Side-chain swaps in a minibinder designed against FliS

A histidine flanked by an arginine and a glutamate marks one helix of the target, the flagellar secretion chaperone FliS. A helical minibinder of 69 residues was varied against this protein, two swaps at a time, and each variant was compared with the working design, meaning the best up to that point. Nothing was measured experimentally; all structures and effects on binding were computed predictions.

Target sequence: MVNSQYIDAYKKTEQSSNSVISSHEIVRTLMKELVNSMEKIVLDIQDERKRKQDNFLPYNALEEKYARQKSKNLSKSLSIIYGLQTSLDFEKALDIANNLFQLYEYCRHEIIRGFSQKIENGIIKAIDVINQIMEGWQEIPSLEK

Starting binder sequence: MDAFEAWLRRARSPEELRRFLERYYEVSERFDRRRLDEEGASPEEKEAYFRLFRRVHRLFIEDVEELLA

In silico complex, binder last:
């Protein structure tokens, strides 16, 4: 099991004197927010498909504002992936950091492709990838004696 | 959103982060082009992909610039 190696793949956060938040907690929170944001993209794609199957497409000047709001979840997902990738420490744990970097690149590519094509299959796979990483991450307790 | 903003504020100077993001997205564009070529994407599919890629990239940089101002 390589779960403890995941912690070593991320740069340690420089903590001030009162810091109780570890790199483990920061990365875990980013992964949770990433999954939530990707799930919203999937739901938006599925909802749009249902509306098109019902053959209802109102032409409305407000559709541009609605489309921009939909793309905010895409922007957030990609920003979080960028944060996860830039937090990797290739000097400390080269092999694990490279593996995680490529898994994040896979997710980033599938999110953009799925959003562009309005087909959620790749995004669902990317969610599964992040959930698997997060499962290994959560098995590493942040317990202190 | 809040966790990402907290991480962003702790990472680097705002100017260094923007410059790093621009360079990082250039690398990511080359990676995505290679994958699209390997997947046999049509020219139309690649154009749609990169139009979205650039739009989202610009929106993210604008968000960073707002946080830096």
């Amino acid at each position: 099991m390589v779960n403890s190696q995941y912690i070593d793949a991320y740069k340690k956060t420089e903590q001030s004197s009162n810091s109780v938040i570890s790199s483990h907690e920061i990365v875990r929170t980013l992964m949770k927010e990433l999954v939530n944001s990707m799930e919203k993209i999937v739901l938006d794609i599925q909802d749009e498909r249902k509306r098109k199957q019902d053959n209802f497409l109102p032409y409305n000047a407000l559709e541009e504002k609605y489309a921009r709001q939909k793309s905010k979840n895409l922007s957030k997902s990609l920003s979080i992936i960028y944060g996860l990738q830039t937090s990797l420490d290739f000097e400390k744990a080269l092999d694990i950091a490279n593996n995680l970097f490529q898994l994040y690149e896979y997710c980033r590519h599938e999110i953009i492709r799925g959003f562009s094509q309005k087909i959620e299959n790749g995004i669902i796979k990317a969610i599964d990838v992040i959930n698997q990483i997060m499962e290994g991450w959560q098995e590493i307790p942040s317990l202190e004696k | 959103m809040d966790a990402f903003e907290a991480w962003l504020r702790r990472a680097r100077s705002p100017e260094e982060l923007r410059r790093f993001l621009e360079r990082y997205y250039e690398v990511s564009e080359r990676f995505d082009r290679r994958r699209l070529d390997e997947e046999g994407a049509s020219p139309e599919e690649k154009e749609a992909y990169f139009r979205l890629f650039r739009r989202v990239h610009r929106l993210f940089i604008e968000d960073v610039e707002e946080l830096l101002a």

Phe4Trp + Glu45Leu was predicted to be deleterious. It enlarged an aromatic side chain in binder helix 1 and replaced an acid in helix 3 with a hydrophobic residue. Neither the starting design nor the variant could be placed reliably on FliS, so contacts offered no explanation.

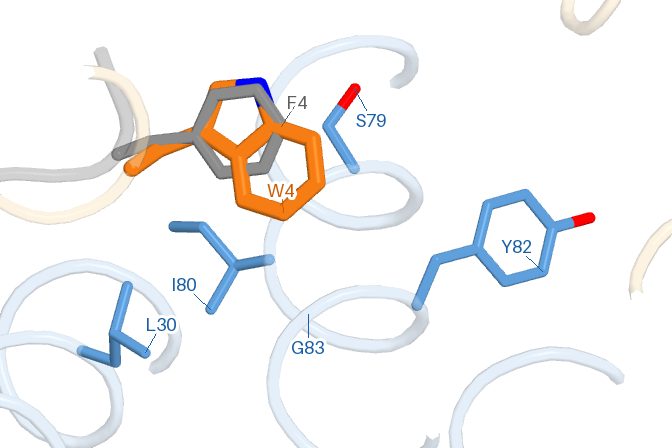
Phe4Trp near target Leu30, Tyr82 and Gly83, with the old side chain gray, the new one orange and target residues blue. Here and below, any dashes link polar atoms that lie close in one sampled model; the discussion ignores those that don't recur across predictions.

Ser28Arg + Tyr49Leu was also predicted to be deleterious. Helix 2 gained a long, positive side chain and helix 3 lost an aromatic ring, but the binding mode remained uncertain and the cause unknown.

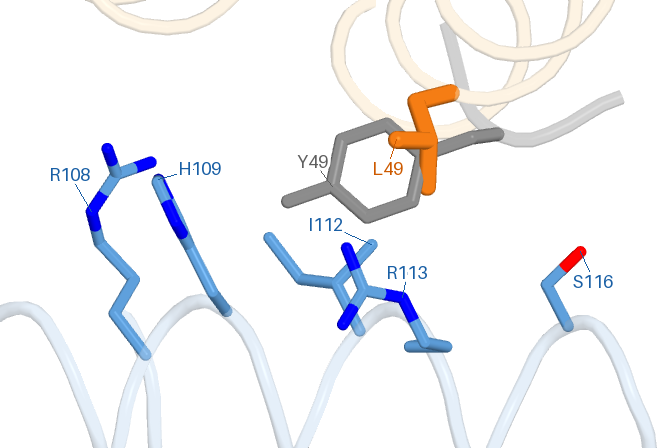
Tyr49Leu with target His109, Ile112 and Arg113.

For Trp7Met + Asp32Pro, the prediction was neutral. Proline generally disturbs a helix, yet placing it in helix 2 while removing the indole from helix 1 made little difference to a design with no settled placement. The starting design was retained.

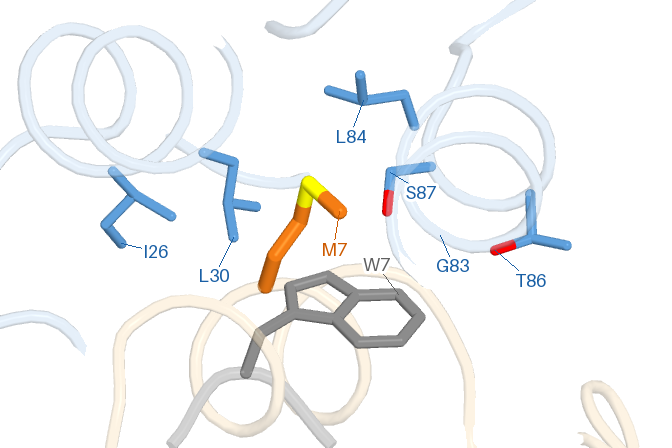
Trp7Met with target Ile26, Leu30 and Ser87.

Leu21Gln + Asp32Glu was predicted to be deleterious. Both swaps lay in helix 2, one making a hydrophobic position polar and the other lengthening an acid. Again, there were no dependable contacts to interpret.

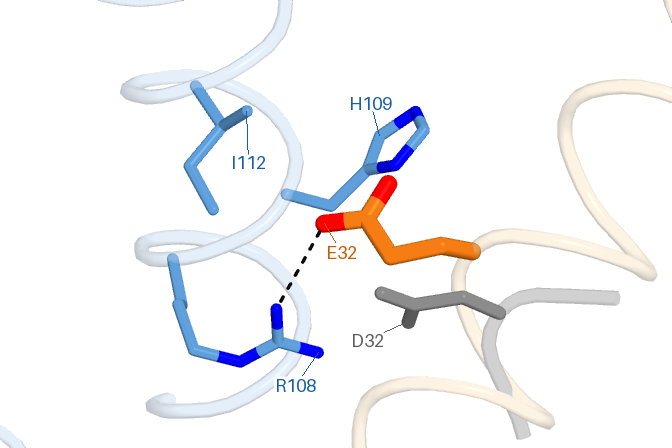
Asp32Glu with target Arg108, His109 and Ile112.

Tyr24Lys + Phe60Ile was predicted to be strongly beneficial and became the working design. The previously unplaced binder now adopted a defined pose. In helix 2, Lys24 lay against target Tyr82 and Gln85, hydrogen-bonded to that glutamine and formed a salt bridge with target Glu105, despite the nearby positive charge of target Arg108. In helix 3, Ile60 rested on target Leu78, Ser79 and Tyr82. Lysine plausibly suited its site because its hydrocarbon stem can cover a ring while its amine reaches polar partners, and isoleucine may have fitted better than the larger phenylalanine. Neither swap was tested alone.

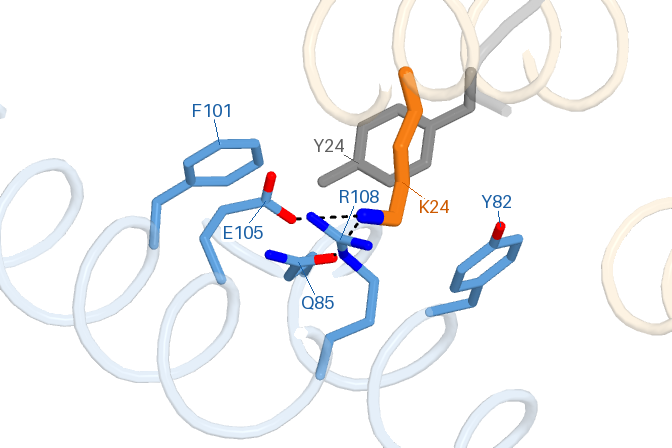
Tyr24Lys with target Tyr82, Gln85, Glu105 and Arg108.

Against this new working design, Arg12Ser + Tyr49Glu was predicted to be strongly deleterious. Binder Arg12, in a loop, had hydrogen-bonded to the backbone of target Thr86, although it lay near the like charge of target Lys11; serine made no lasting contact. Binder Tyr49 had hydrogen-bonded to target His109 and packed against it, Ile112 and Arg113. Glutamate kept only the Arg113 contact and added a hydrogen bond to target Gln117. Binder Glu39 also lost contacts, and gains at binder Ser28 and Asp32 apparently did not compensate.

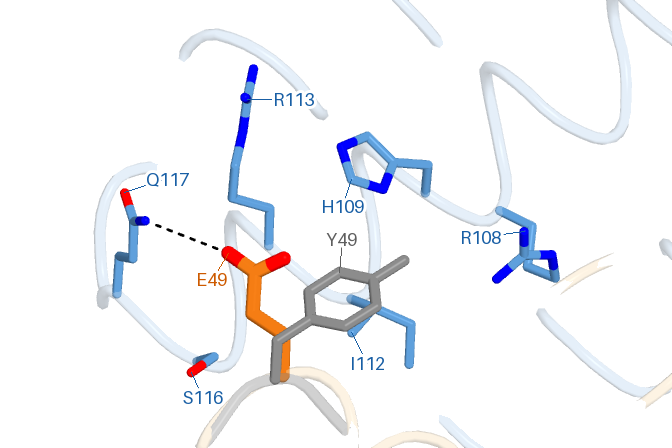
Tyr49Glu with target His109, Ile112, Arg113 and Gln117.

A strongly deleterious effect was predicted for Leu36Phe + Tyr49Lys. Phenylalanine in helix 2 touched target His109 as leucine had, but lysine preserved none of the tyrosine's contacts. The binder shifted, and its Glu39 parted from target His109. A flexible cation was probably a poor substitute for a ring lying beside target Arg113.

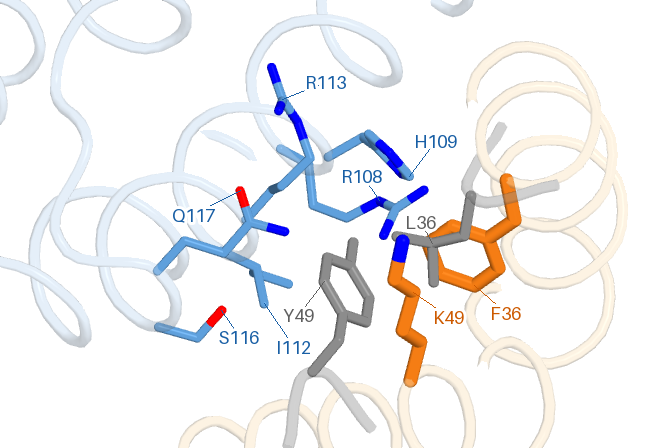
Tyr49Lys and Leu36Phe with target His109, Ile112 and Arg113.

Phe4Leu + Lys24Thr was predicted to be markedly deleterious. Leucine kept the phenylalanine's contact with target Leu30 and exchanged target Gly83 for Ser79. Threonine still touched target Tyr82 but lost the hydrogen bond to Gln85 and the salt bridge with Glu105, presumably because it was short and uncharged.

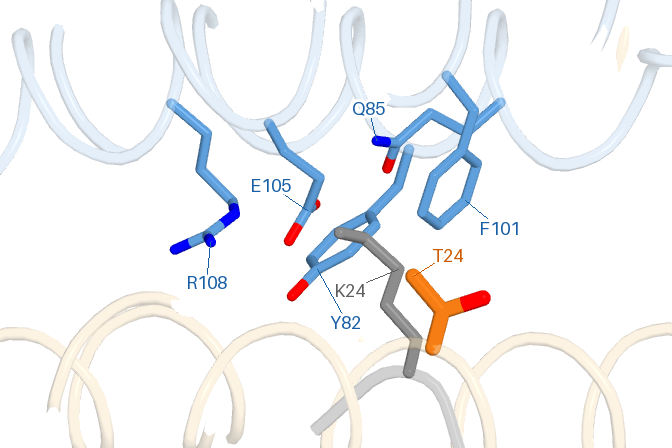
Lys24Thr with target Tyr82, Gln85 and Glu105.

With Phe31Leu + Glu39Arg, the prediction was strongly deleterious, and the binder could no longer be placed with confidence. In helix 2 of the working design, Phe31 had packed against target Glu105 and Tyr106, while Glu39 had hydrogen-bonded to target His109 and paired with Arg113. Reversing the charge may have turned that salt bridge into a repulsion, though losing the ring could also have mattered.

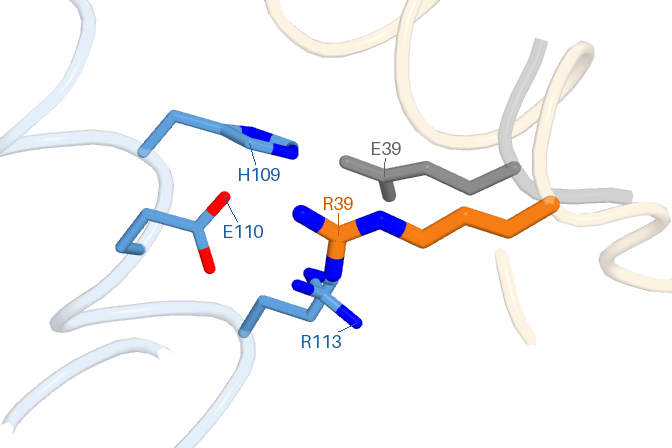
Glu39Arg with target His109, Glu110 and Arg113, the variant superimposed on the earlier design's pose.

Leu36Met + Glu45Arg was likewise predicted to be strongly deleterious and left no reliable pose. Binder Leu36 had rested on target His109, whereas binder Glu45 had only grazed target Gln117. These modest contacts did not readily explain so large an effect.

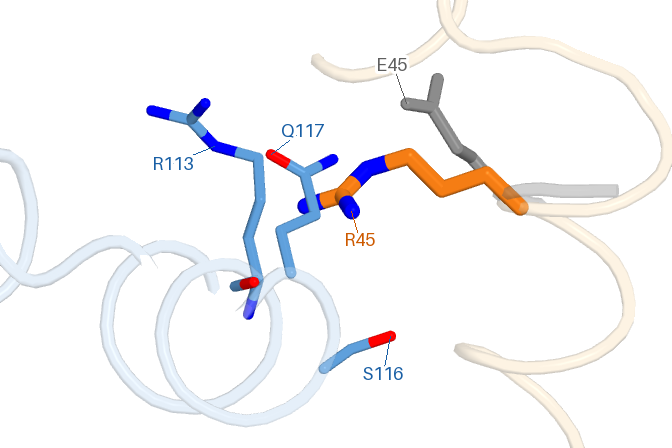
Glu45Arg with target Arg113, Ser116 and Gln117, the variant superimposed on the earlier design's pose.

Arg12Met + Lys24Val was predicted to be highly deleterious. Methionine packed against target Thr86, but its side chain could not donate the arginine's hydrogen bond. Valine retained only target Tyr82, and the hydrogen bonds from binder Ser28 and Asp32 to target Glu105 and His109 disappeared. Hydrophobic contact alone seemed unable to replace these polar links.

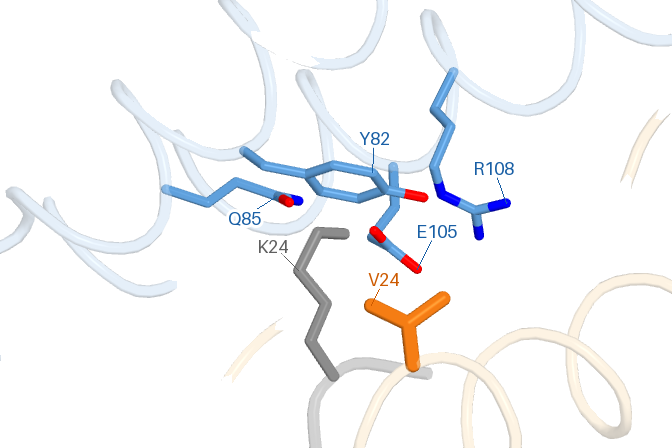
Lys24Val with target Tyr82, Gln85 and Glu105.

The predicted effect of Arg10Glu + Phe31Leu was strongly deleterious. Arg10 in binder helix 1 had merely brushed target Thr13, and its replacement put a negative charge near target Glu14. Leucine lost the phenylalanine's packing, and binder Arg35 lost its salbridge with target Glu110. Repulsion and poorer packing may both have contributed.

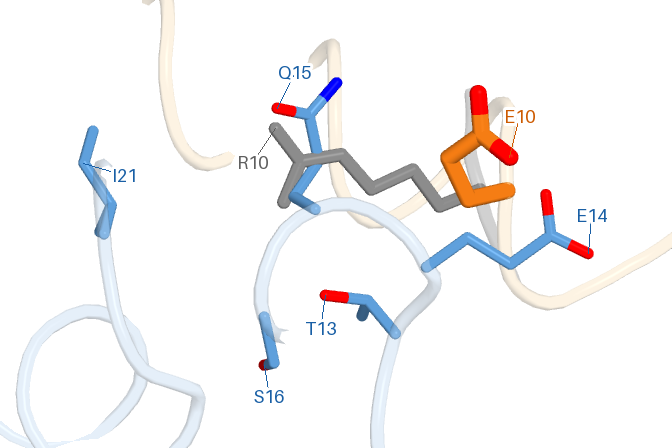
Arg10Glu with target Thr13 and Glu14.

Trp7His + Tyr49Phe was predicted to be strongly deleterious. The tryptophan had spanned target Tyr10, Thr13, Ile26 and Ser87, whereas the smaller histidine found no steady partner. The pose changed, taking binder position 49 from target His109 to Ile96. Phenylalanine lacks the hydroxyl for hydrogen bonding to that histidine, but this loss could not be separated from the loss of the indole.

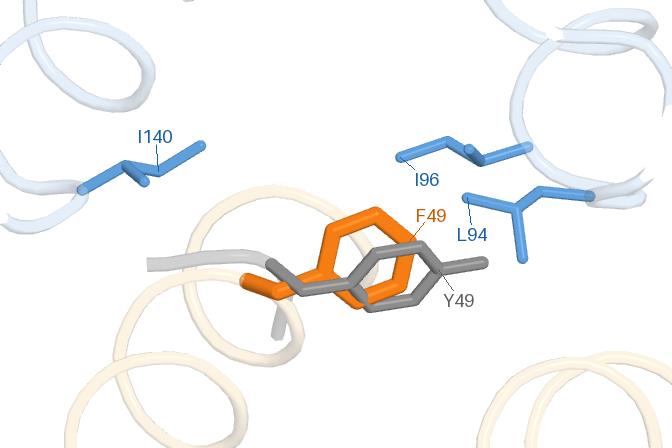
Tyr49Phe with target Leu94, Ile96 and Ile140, the old binder superimposed on the new pose.

Arg55Lys + His57Trp, both in helix 3, was predicted to be markedly deleterious. The arginine had only skimmed target Ser71, while the histidine had packed against and hydrogen-bonded to target Tyr82. In a shifted pose, lysine met target Gln132 and tryptophan met target Asn99. The indole may have been too bulky for the histidine's place.

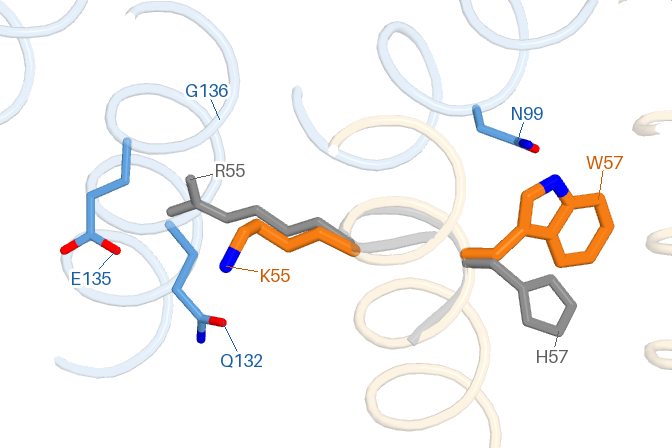
His57Trp and Arg55Lys with target Asn99 and Gln132, the old binder superimposed on the new pose.

A strongly deleterious outcome was predicted for Lys24Glu + Arg35Tyr. Glutamate still touched target Tyr82 but set a like charge beside Glu105, the lysine's former partner. Tyrosine in helix 2 kept the arginine's packing against target His109, but made a hydrogen bond to Glu110 in place of a salt bridge. Both swaps thus removed positive charge opposite a target acid, a likely cause.

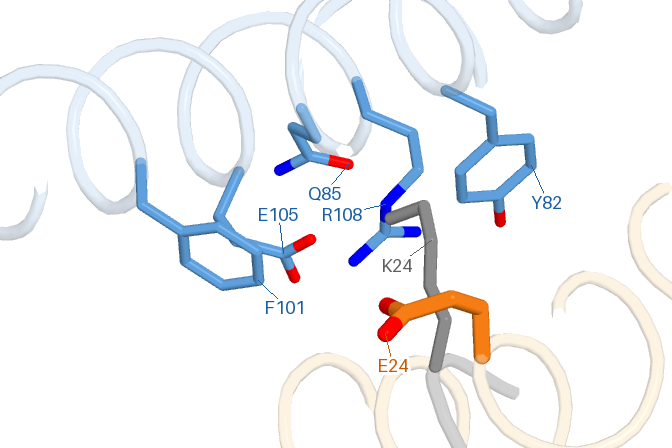
Lys24Glu with target Tyr82, Glu105 and Arg108.

Asp2Tyr + Phe31Ile was predicted to be highly deleterious. Position 2 in binder helix 1 made no consistent contact before or after. Isoleucine scarcely reached target Glu105 and lost Tyr106, while polar links from binder Ser28, Asp32 and Arg35 fell away. Together with the leucine variants, this suggested that a ring at position 31 helped seat helix 2.

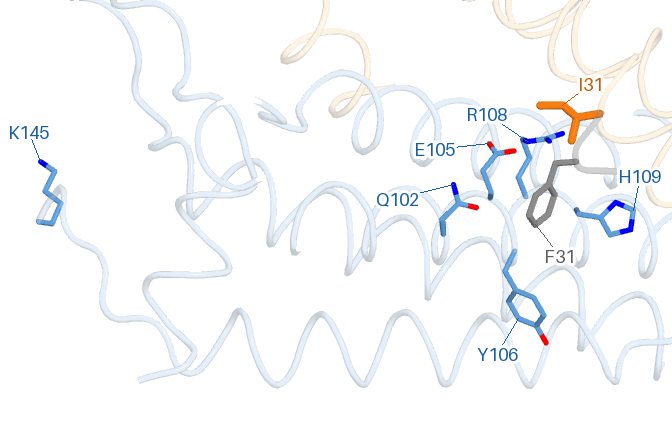
Phe31Ile with target Glu105, Tyr106 and His109.

Val27Phe + Phe31Tyr was predicted to be beneficial and was carried forward. In helix 2, valine had made no stable contact, and its phenylalanine replacement lightly touched target Glu105. Binder Tyr31 preserved the packing against target Glu105 and Tyr106 and extended it to His109, although binder Arg35 now lay near the like charge of target Arg113. The longer aromatic side chain plausibly helped, but the gain could not be assigned to either swap alone.

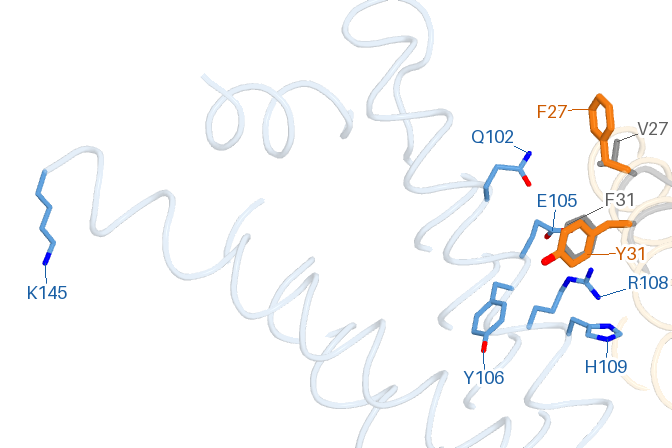
Phe31Tyr and Val27Phe with target Glu105, Tyr106 and His109.

The best design overall carried Tyr24Lys + Val27Phe + Phe31Tyr + Phe60Ile. Relative to the start, this combination was predicted to be strongly beneficial, and its interface was modelled with confidence.

Final binder sequence: MDAFEAWLRRARSPEELRRFLERKYEFSERYDRRRLDEEGASPEEKEAYFRLFRRVHRLIIEDVEELLA

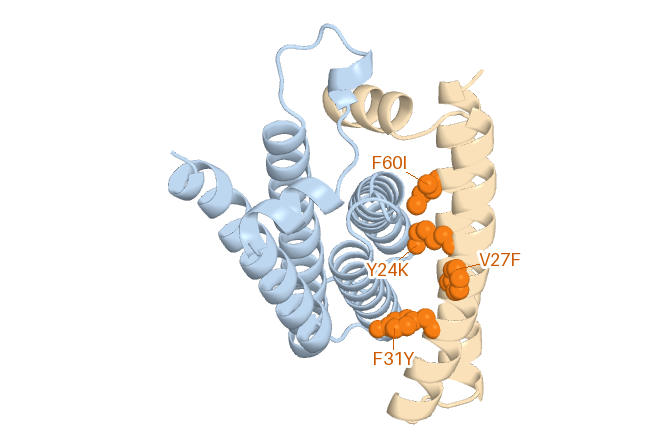
The whole final complex, with FliS pale blue, the binder pale orange and side chains that differ from the start as orange spheres.

The predictions favored a binder that engaged FliS with all three helices, although paired swaps left each positional preference an inference. In helix 2, they favored a long cation, Lys24, reaching across target Tyr82 to Gln85 and Glu105, and an aromatic ring at position 31 against target Tyr106. Binder Arg35 and Glu39 supplied charges complementary to target Glu110 and Arg113. In helix 3, Tyr49 offered both a ring and a hydroxyl to target His109, while the moderately sized binder residues His57 and Ile60 met target Tyr82. In helix 1, the large aromatics Phe4 and Trp7 covered target Leu30 and Ile26, and binder Arg12 hydrogen-bonded to the target backbone from the adjoining loop.

The predictions disfavored variants with short or acidic residues at binder position 24, aliphatic residues at 31, any tested replacement of Tyr49, or added bulk at 57. They also disfavored variants that gave up the salt bridges of helix 2 or the backbone hydrogen bond made by Arg12.